# A minibinder for ribosomal protein S3Ae

The surface this binder covers is made mostly of helices and neighboring loops. It belongs to the 30S ribosomal protein S3Ae of a Candidatus Woesearchaeota archaeon, and the binder is a helical miniprotein of 64 residues.

Target sequence: MAVQSLQKKGRKKWYTISSTSHFKEKSLGETMAYEPENLIGRTVNVSMSNLTGNLRMQNVRINFKIKEVKDNTAFTEIVGYEVSPSHVRRIVRAGRDRVDVSLLKKTKDGVKVRVKPLLLTRFNTHKSARRDLKKKCEEFFDKLLKNLDYTTFVSELISNKVHVEMKQFLNKTYPLGGVEIRAMKKIEK

Starting binder: DDDDDDDDYYTIYILWFLGQKQLDDDNEYKKELIKELEKMLKKTKNEIFKDIYKFYIKVLKKLI

Structure prediction before any mutation:
Amino acid sequence: MAVQSLQKKGRKKWYTISSTSHFKEKSLGETMAYEPENLIGRTVNVSMSNLTGNLRMQNVRINFKIKEVKDNTAFTEIVGYEVSPSHVRRIVRAGRDRVDVSLLKKTKDGVKVRVKPLLLTRFNTHKSARRDLKKKCEEFFDKLLKNLDYTTFVSELISNKVHVEMKQFLNKTYPLGGVEIRAMKKIEK
Amino acid sequence: DDDDDDDDYYTIYILWFLGQKQLDDDNEYKKELIKELEKMLKKTKNEIFKDIYKFYIKVLKKLI
């Protein structure tokens, strides 16, 4: 093959990684690849504090996945939201009972998500109360996600609207000391 | 200088984070948060943030 062919195939290019509209397409950094198709599927994990400039949000991380490349820009989608394990340990150490829930649900637009709510009770909790809390938590997300597209759900998640609504809903049945969403993951097939 | 779209992201996170920690505080702080959220509601062009601002305004008004 000619030298010109090798130069064309063997040269890495810089691509800017863009976040989503949730963060006004803020740059997540740069990466190199020989072919733009090689970028698709790569992930970038970024602290909410870096995305928003708010140092109080350092306990939350967003996982972005490159979905397409145009004009030297790699566009992403949000595929994960997580709270740091150290933060989770701090809120649980307050002597509260912890109820972990893991739910697999679909948004209005058909996106599968795994959500891991964390419920903190004010007092020791019997097994029947834990079971009822888990059922009510699932009911809440069923109602919520029936009416929300994935993009909107992520917006409500990162703004803590989901947390406020969940606590209001569950407090009707059993008073909680706190709620958290320790993780959300987009499920792809 | 108070019409930047960056204000949507910083304001909602800062106000909610601070407001959640101070929801038991005096009503003057809650009224100031409502004023800021109503200001942002008028300025924002993002329909999702409009709904989020309306939600937090409603929550704060119930706590006064």

All structures and effects on binding described here are computed predictions, not laboratory measurements. Each design adds mutations to the template, the best binder so far, and is compared with it.

## Aromatic and hydrophobic side chains on the helices

Tyr13→Lys/Tyr56→Trp ranks worse than the starting binder. It replaces a ring with a positive charge in the binder's first helix and enlarges a ring in the third. Neither binder can be placed reliably on the target, so contacts cannot explain the result.

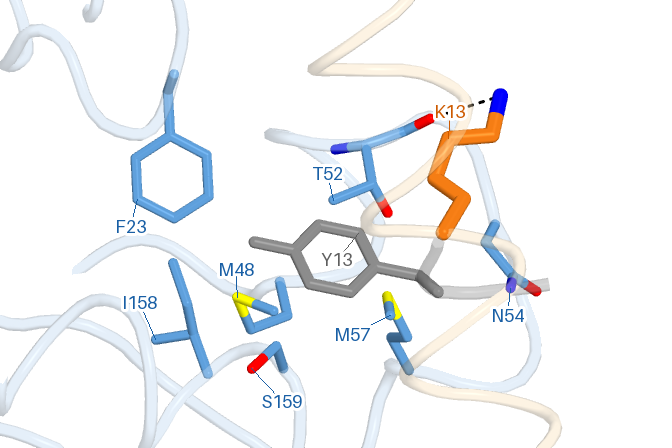
Tyr13→Lys, with the old side chain in gray, the new one in orange, and target residues including Thr52, Asn54 and Met57 in blue. Only one of the repeated predictions is pictured each time, with dashes for its possible hydrogen bonds; the text follows the consensus of the predictions, so the two can differ.

Trp16→Tyr leaves the ranking about the same. This first-helix position stays aromatic, and the binder's placement stays uncertain.

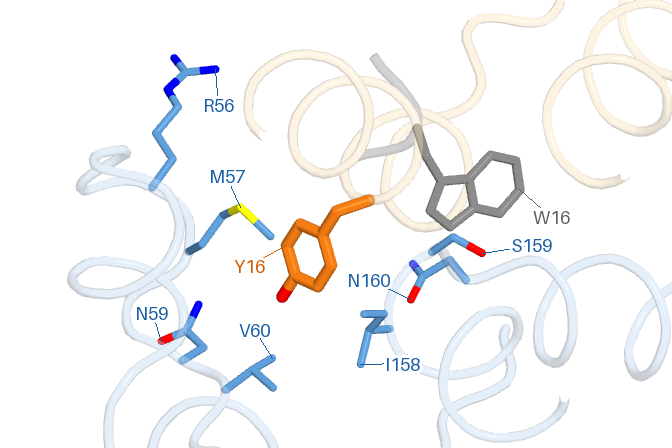
Trp16→Tyr near target Arg56, Met57 and Asn160, with the old binder laid onto the new pose.

Tyr10→His is expected to make little difference. The smaller, more polar ring in the first helix does not settle where the binder sits.

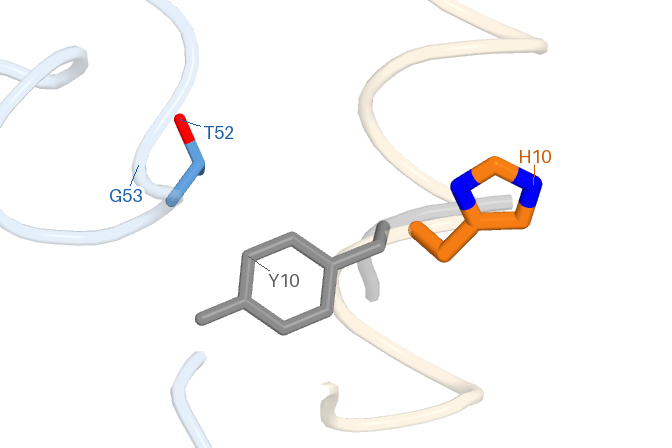
Tyr10→His beside target Thr52 and Gly53.

Tyr9→Glu/Tyr10→Glu ranks about level with the template. Binder Glu9 forms a salt bridge, a pairing of opposite charges, with target Lys26, while its neighbor Glu10 finds no lasting partner. A plausible new contact does not guarantee a better design.

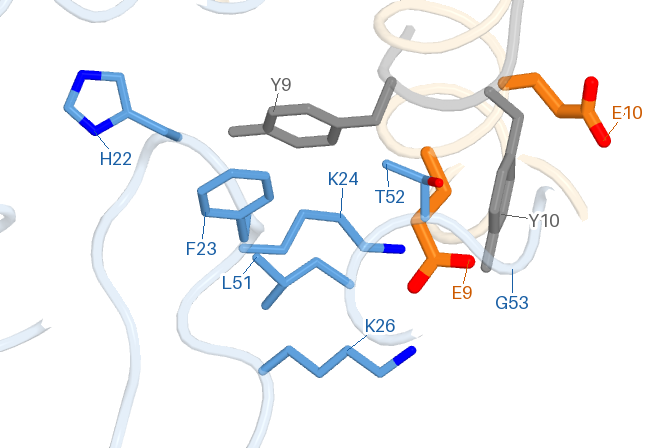
Tyr9→Glu/Tyr10→Glu with target residues including Phe23, Lys26 and Thr52.

With Leu18→Phe, the ranking is again essentially unchanged. An aromatic ring replaces a branched side chain in the first helix, and the pose remains unresolved.

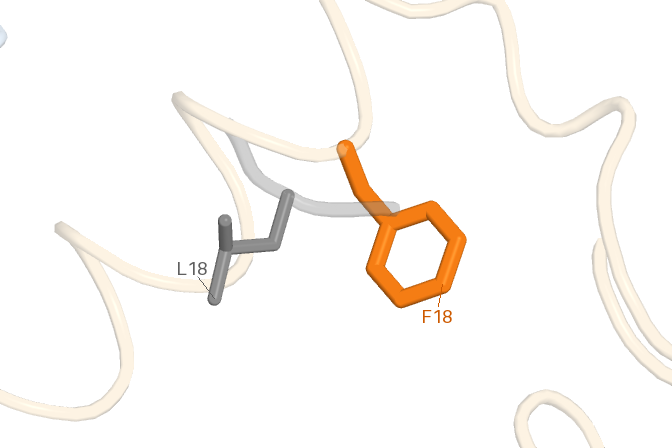
Leu18→Phe, with the old binder laid onto the new pose and no target residue close enough to draw.

Phe17→Trp is expected neither to help nor to hurt. The larger ring only grazes target Arg56, which may be too little contact to matter. The starting binder is still the template.

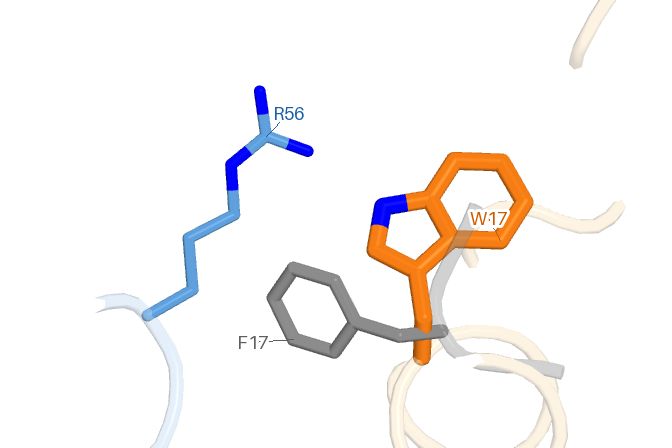
Phe17→Trp beside target Arg56.

## The ends of the first helix and a target loop

Asp8→Pro ranks better and becomes the template. The binder now has a defined pose, although its Pro8 makes no persistent contact with the target. The benefit may come from the binder's own shape: proline restricts the backbone and is often well suited to the start of a helix.

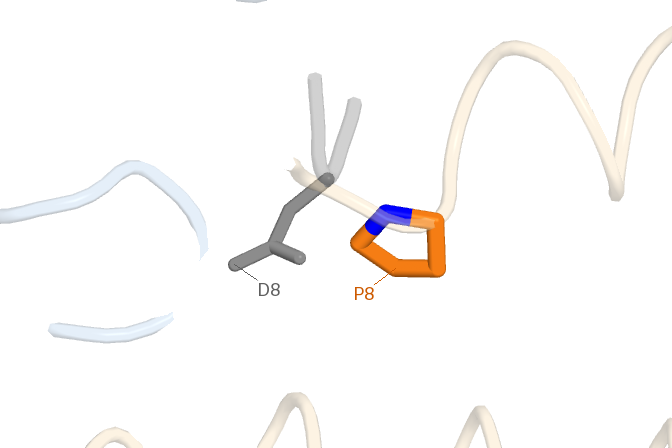
Asp8→Pro, with the old binder overlaid on the new pose and no target residue near enough to show.

Asp5→Leu/Phe49→Tyr is expected to hurt. In the template, binder Asp5 makes a backbone hydrogen bond to target Lys24 from the opening loop, and Phe49 in the binder's third helix rests against the same lysine. With both mutations, the placement becomes uncertain again. Either could be responsible, and neither is kept.

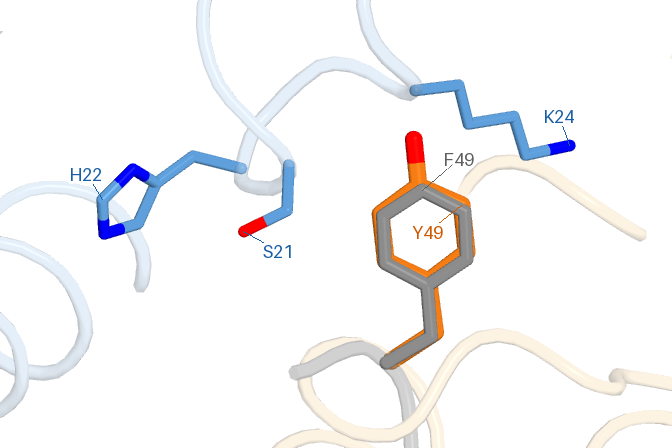
Phe49→Tyr near target Ser21, His22 and Lys24.

Tyr9→Glu/Gln22→Ile ranks better, and both mutations carry forward. Binder Tyr9 hydrogen-bonds to the backbone of target His22 and lies against target Phe23, Met48, Thr52 and Met57. Its replacement keeps the Thr52 contact and pairs with target Lys26. At the helix's other end, binder Gln22 has no stable partner, whereas Ile22 makes a hydrophobic contact with target Val164.

The pose also shifts. Binder Pro8 meets target Lys24, binder Asp5 loses its hydrogen bond, and binder Ile12 moves from target Ser159 and Asn160 to Phe23 and Ile158. The gain may reflect this overall fit, and neither mutation can be credited alone.

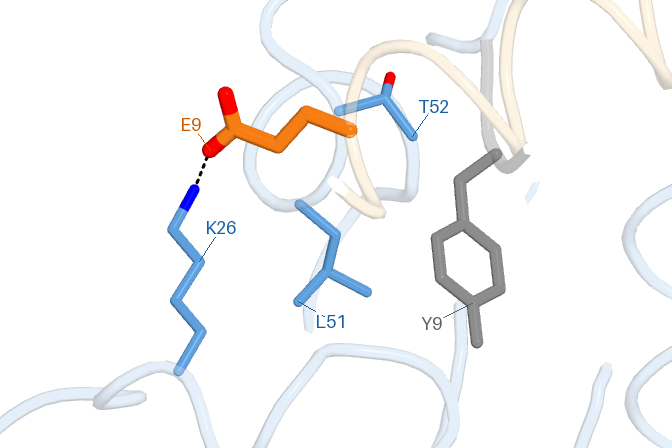
Tyr9→Glu with target Lys26, Leu51 and Thr52, the old binder laid onto the new pose.

## The center, around target Ser159 and Asn160

Trp16→Phe/Gln20→Arg ranks worse. Binder Trp16 lies against target Arg56, Met57 and Asn160, with a backbone hydrogen bond to Asn160. Phe16 keeps most of this and reaches target Val60, but loses Arg56, as does binder Tyr13. Binder Gln20 only brushes Asn160, while Arg20 forms a salt bridge with target Glu180. The bridge may fail to offset the lost packing, though the mutations' effects cannot be separated here.

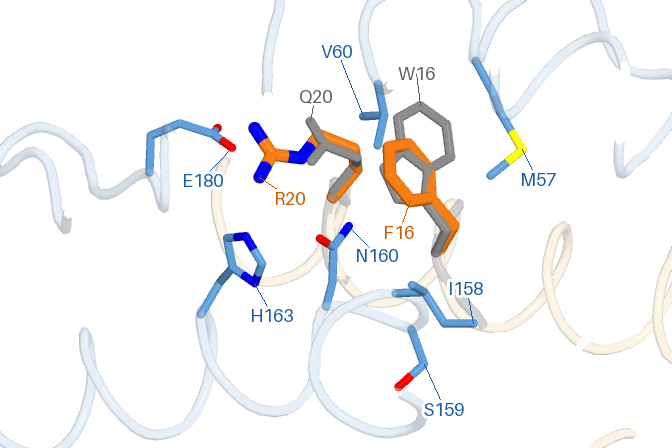
Trp16→Phe/Gln20→Arg with target residues including Met57, Val60, Asn160 and Glu180.

Leu15→Asn is expected to hurt greatly. Binder Leu15 sits against target Ser159, and with asparagine the binder no longer has a reliable pose. Asparagine is polar and a poorer helix former than leucine, so it may disturb both the packing and the helix.

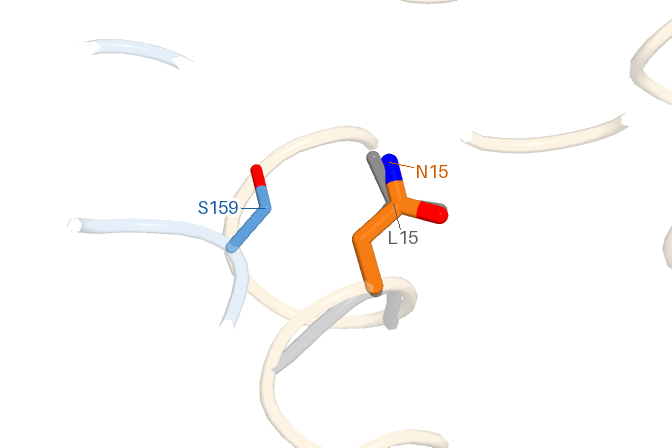
Leu15→Asn beside target Ser159.

Trp16→Tyr, tried on the current template, ranks worse. Tyrosine keeps target Met57 and Asn160, including the backbone hydrogen bond, but loses Arg56. Tryptophan's broad double ring probably spans this patch better. The same mutation may be neutral in the starting binder because there is no settled interface to disrupt.

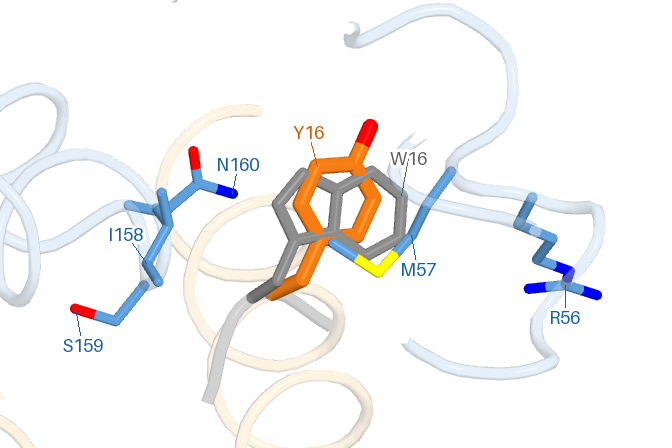
Trp16→Tyr with target residues including Arg56, Met57 and Asn160.

In the third helix, Ile52→His is expected to hurt. Binder Ile52 fits against target Ser155, Glu156, Ser159 and Lys161. Histidine retains Glu156 and Lys161 and hydrogen-bonds to Ser159, but gives up Ser155. Even on this polar surface, a snug nonpolar side chain seems worth more than the added bond. The template stays as it is through these central mutations.

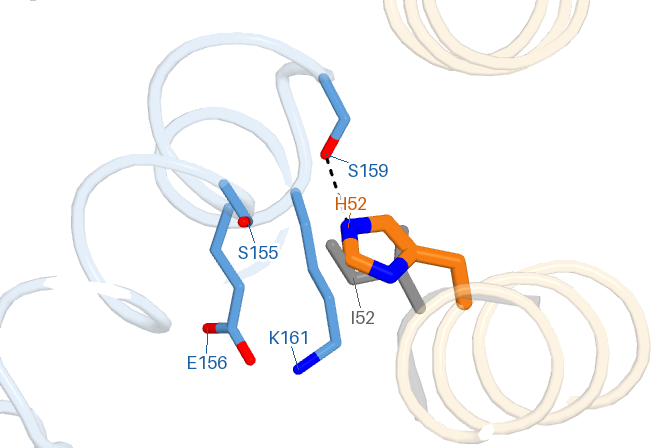
Ile52→His among target Ser155, Glu156, Ser159 and Lys161.

## The faces of the first helix

Ile14→Phe ranks far better and joins the template. Neither side chain touches the target consistently, so the contacts do not explain this large gain. One possibility is that the ring improves packing within the binder and steadies the helix that presents its Leu15 and Trp16.

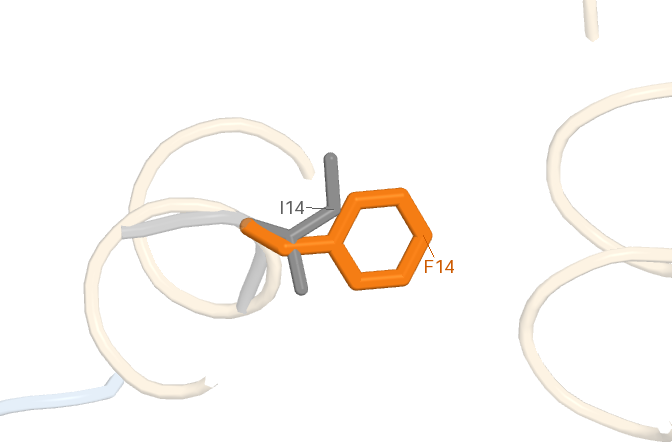
Ile14→Phe, with no target residue close enough to draw.

Trp16→Ile ranks worse and is dropped. Isoleucine keeps target Met57 and the backbone hydrogen bond to Asn160, and reaches target Met48. It no longer packs against Asn160 or Arg56, and binder Tyr13 and Phe17 lose Arg56 too. As with phenylalanine and tyrosine in a settled pose, the loss of Arg56 suggests why tryptophan is preferred.

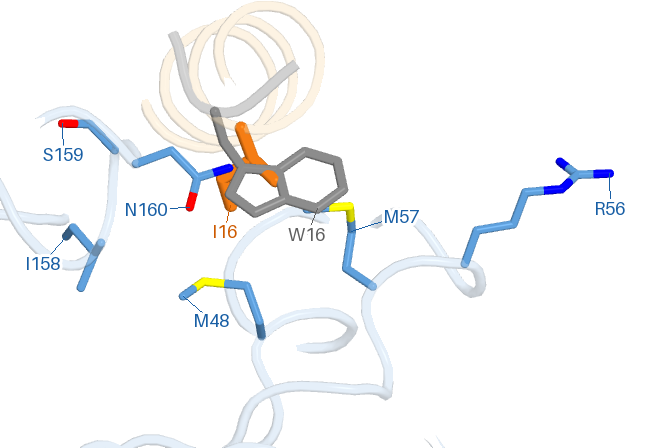
Trp16→Ile with target residues including Met48, Arg56, Met57 and Asn160.

## The whole interface

The best design carries Asp8→Pro/Tyr9→Glu/Ile14→Phe/Gln22→Ile. It ranks far better than the start, and its interface is predicted with confidence.

Final binder: DDDDDDDPEYTIYFLWFLGQKILDDDNEYKKELIKELEKMLKKTKNEIFKDIYKFYIKVLKKLI

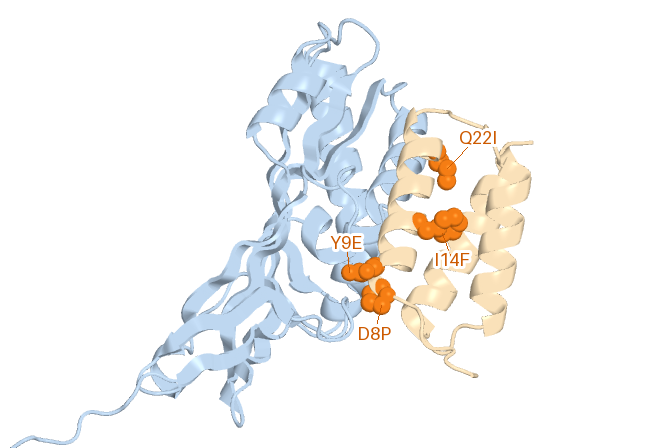
The final complex, with the target pale blue, the binder pale orange, and side chains that differ from the start as orange spheres.

The predictions favor a first helix with a largely hydrophobic, aromatic face. At its center, they prefer tryptophan at binder position 16, spanning target Arg56, Met57 and Asn160, and leucine at 15 against target Ser159. Binder Tyr13 and Phe17 also meet Arg56, while binder Ile12 covers target Phe23, Thr52 and Ile158.

At the helix's ends, the favored residues are proline at 8 and, as a pair, glutamate at 9 facing target Lys26 and isoleucine at 22 on target Val164. Phenylalanine at 14 is strongly favored despite having no steady target contact. Further along, binder Leu23 meets target His163, Val164 and Lys167, and binder Asp25 pairs with target Arg122, though neither position is varied.

On the third helix, isoleucine is preferred to histidine at 52. In the modelled complex, binder Ile48 touches target Thr152, binder Phe55 covers target Lys161, Val164 and Glu165, and binder Tyr56 hydrogen-bonds to the target backbone at Ser159 and Lys161.

The predictions argue against shrinking binder Trp16, placing polar side chains at 15 or 52, and giving up central packing for an extra hydrogen bond or salt bridge.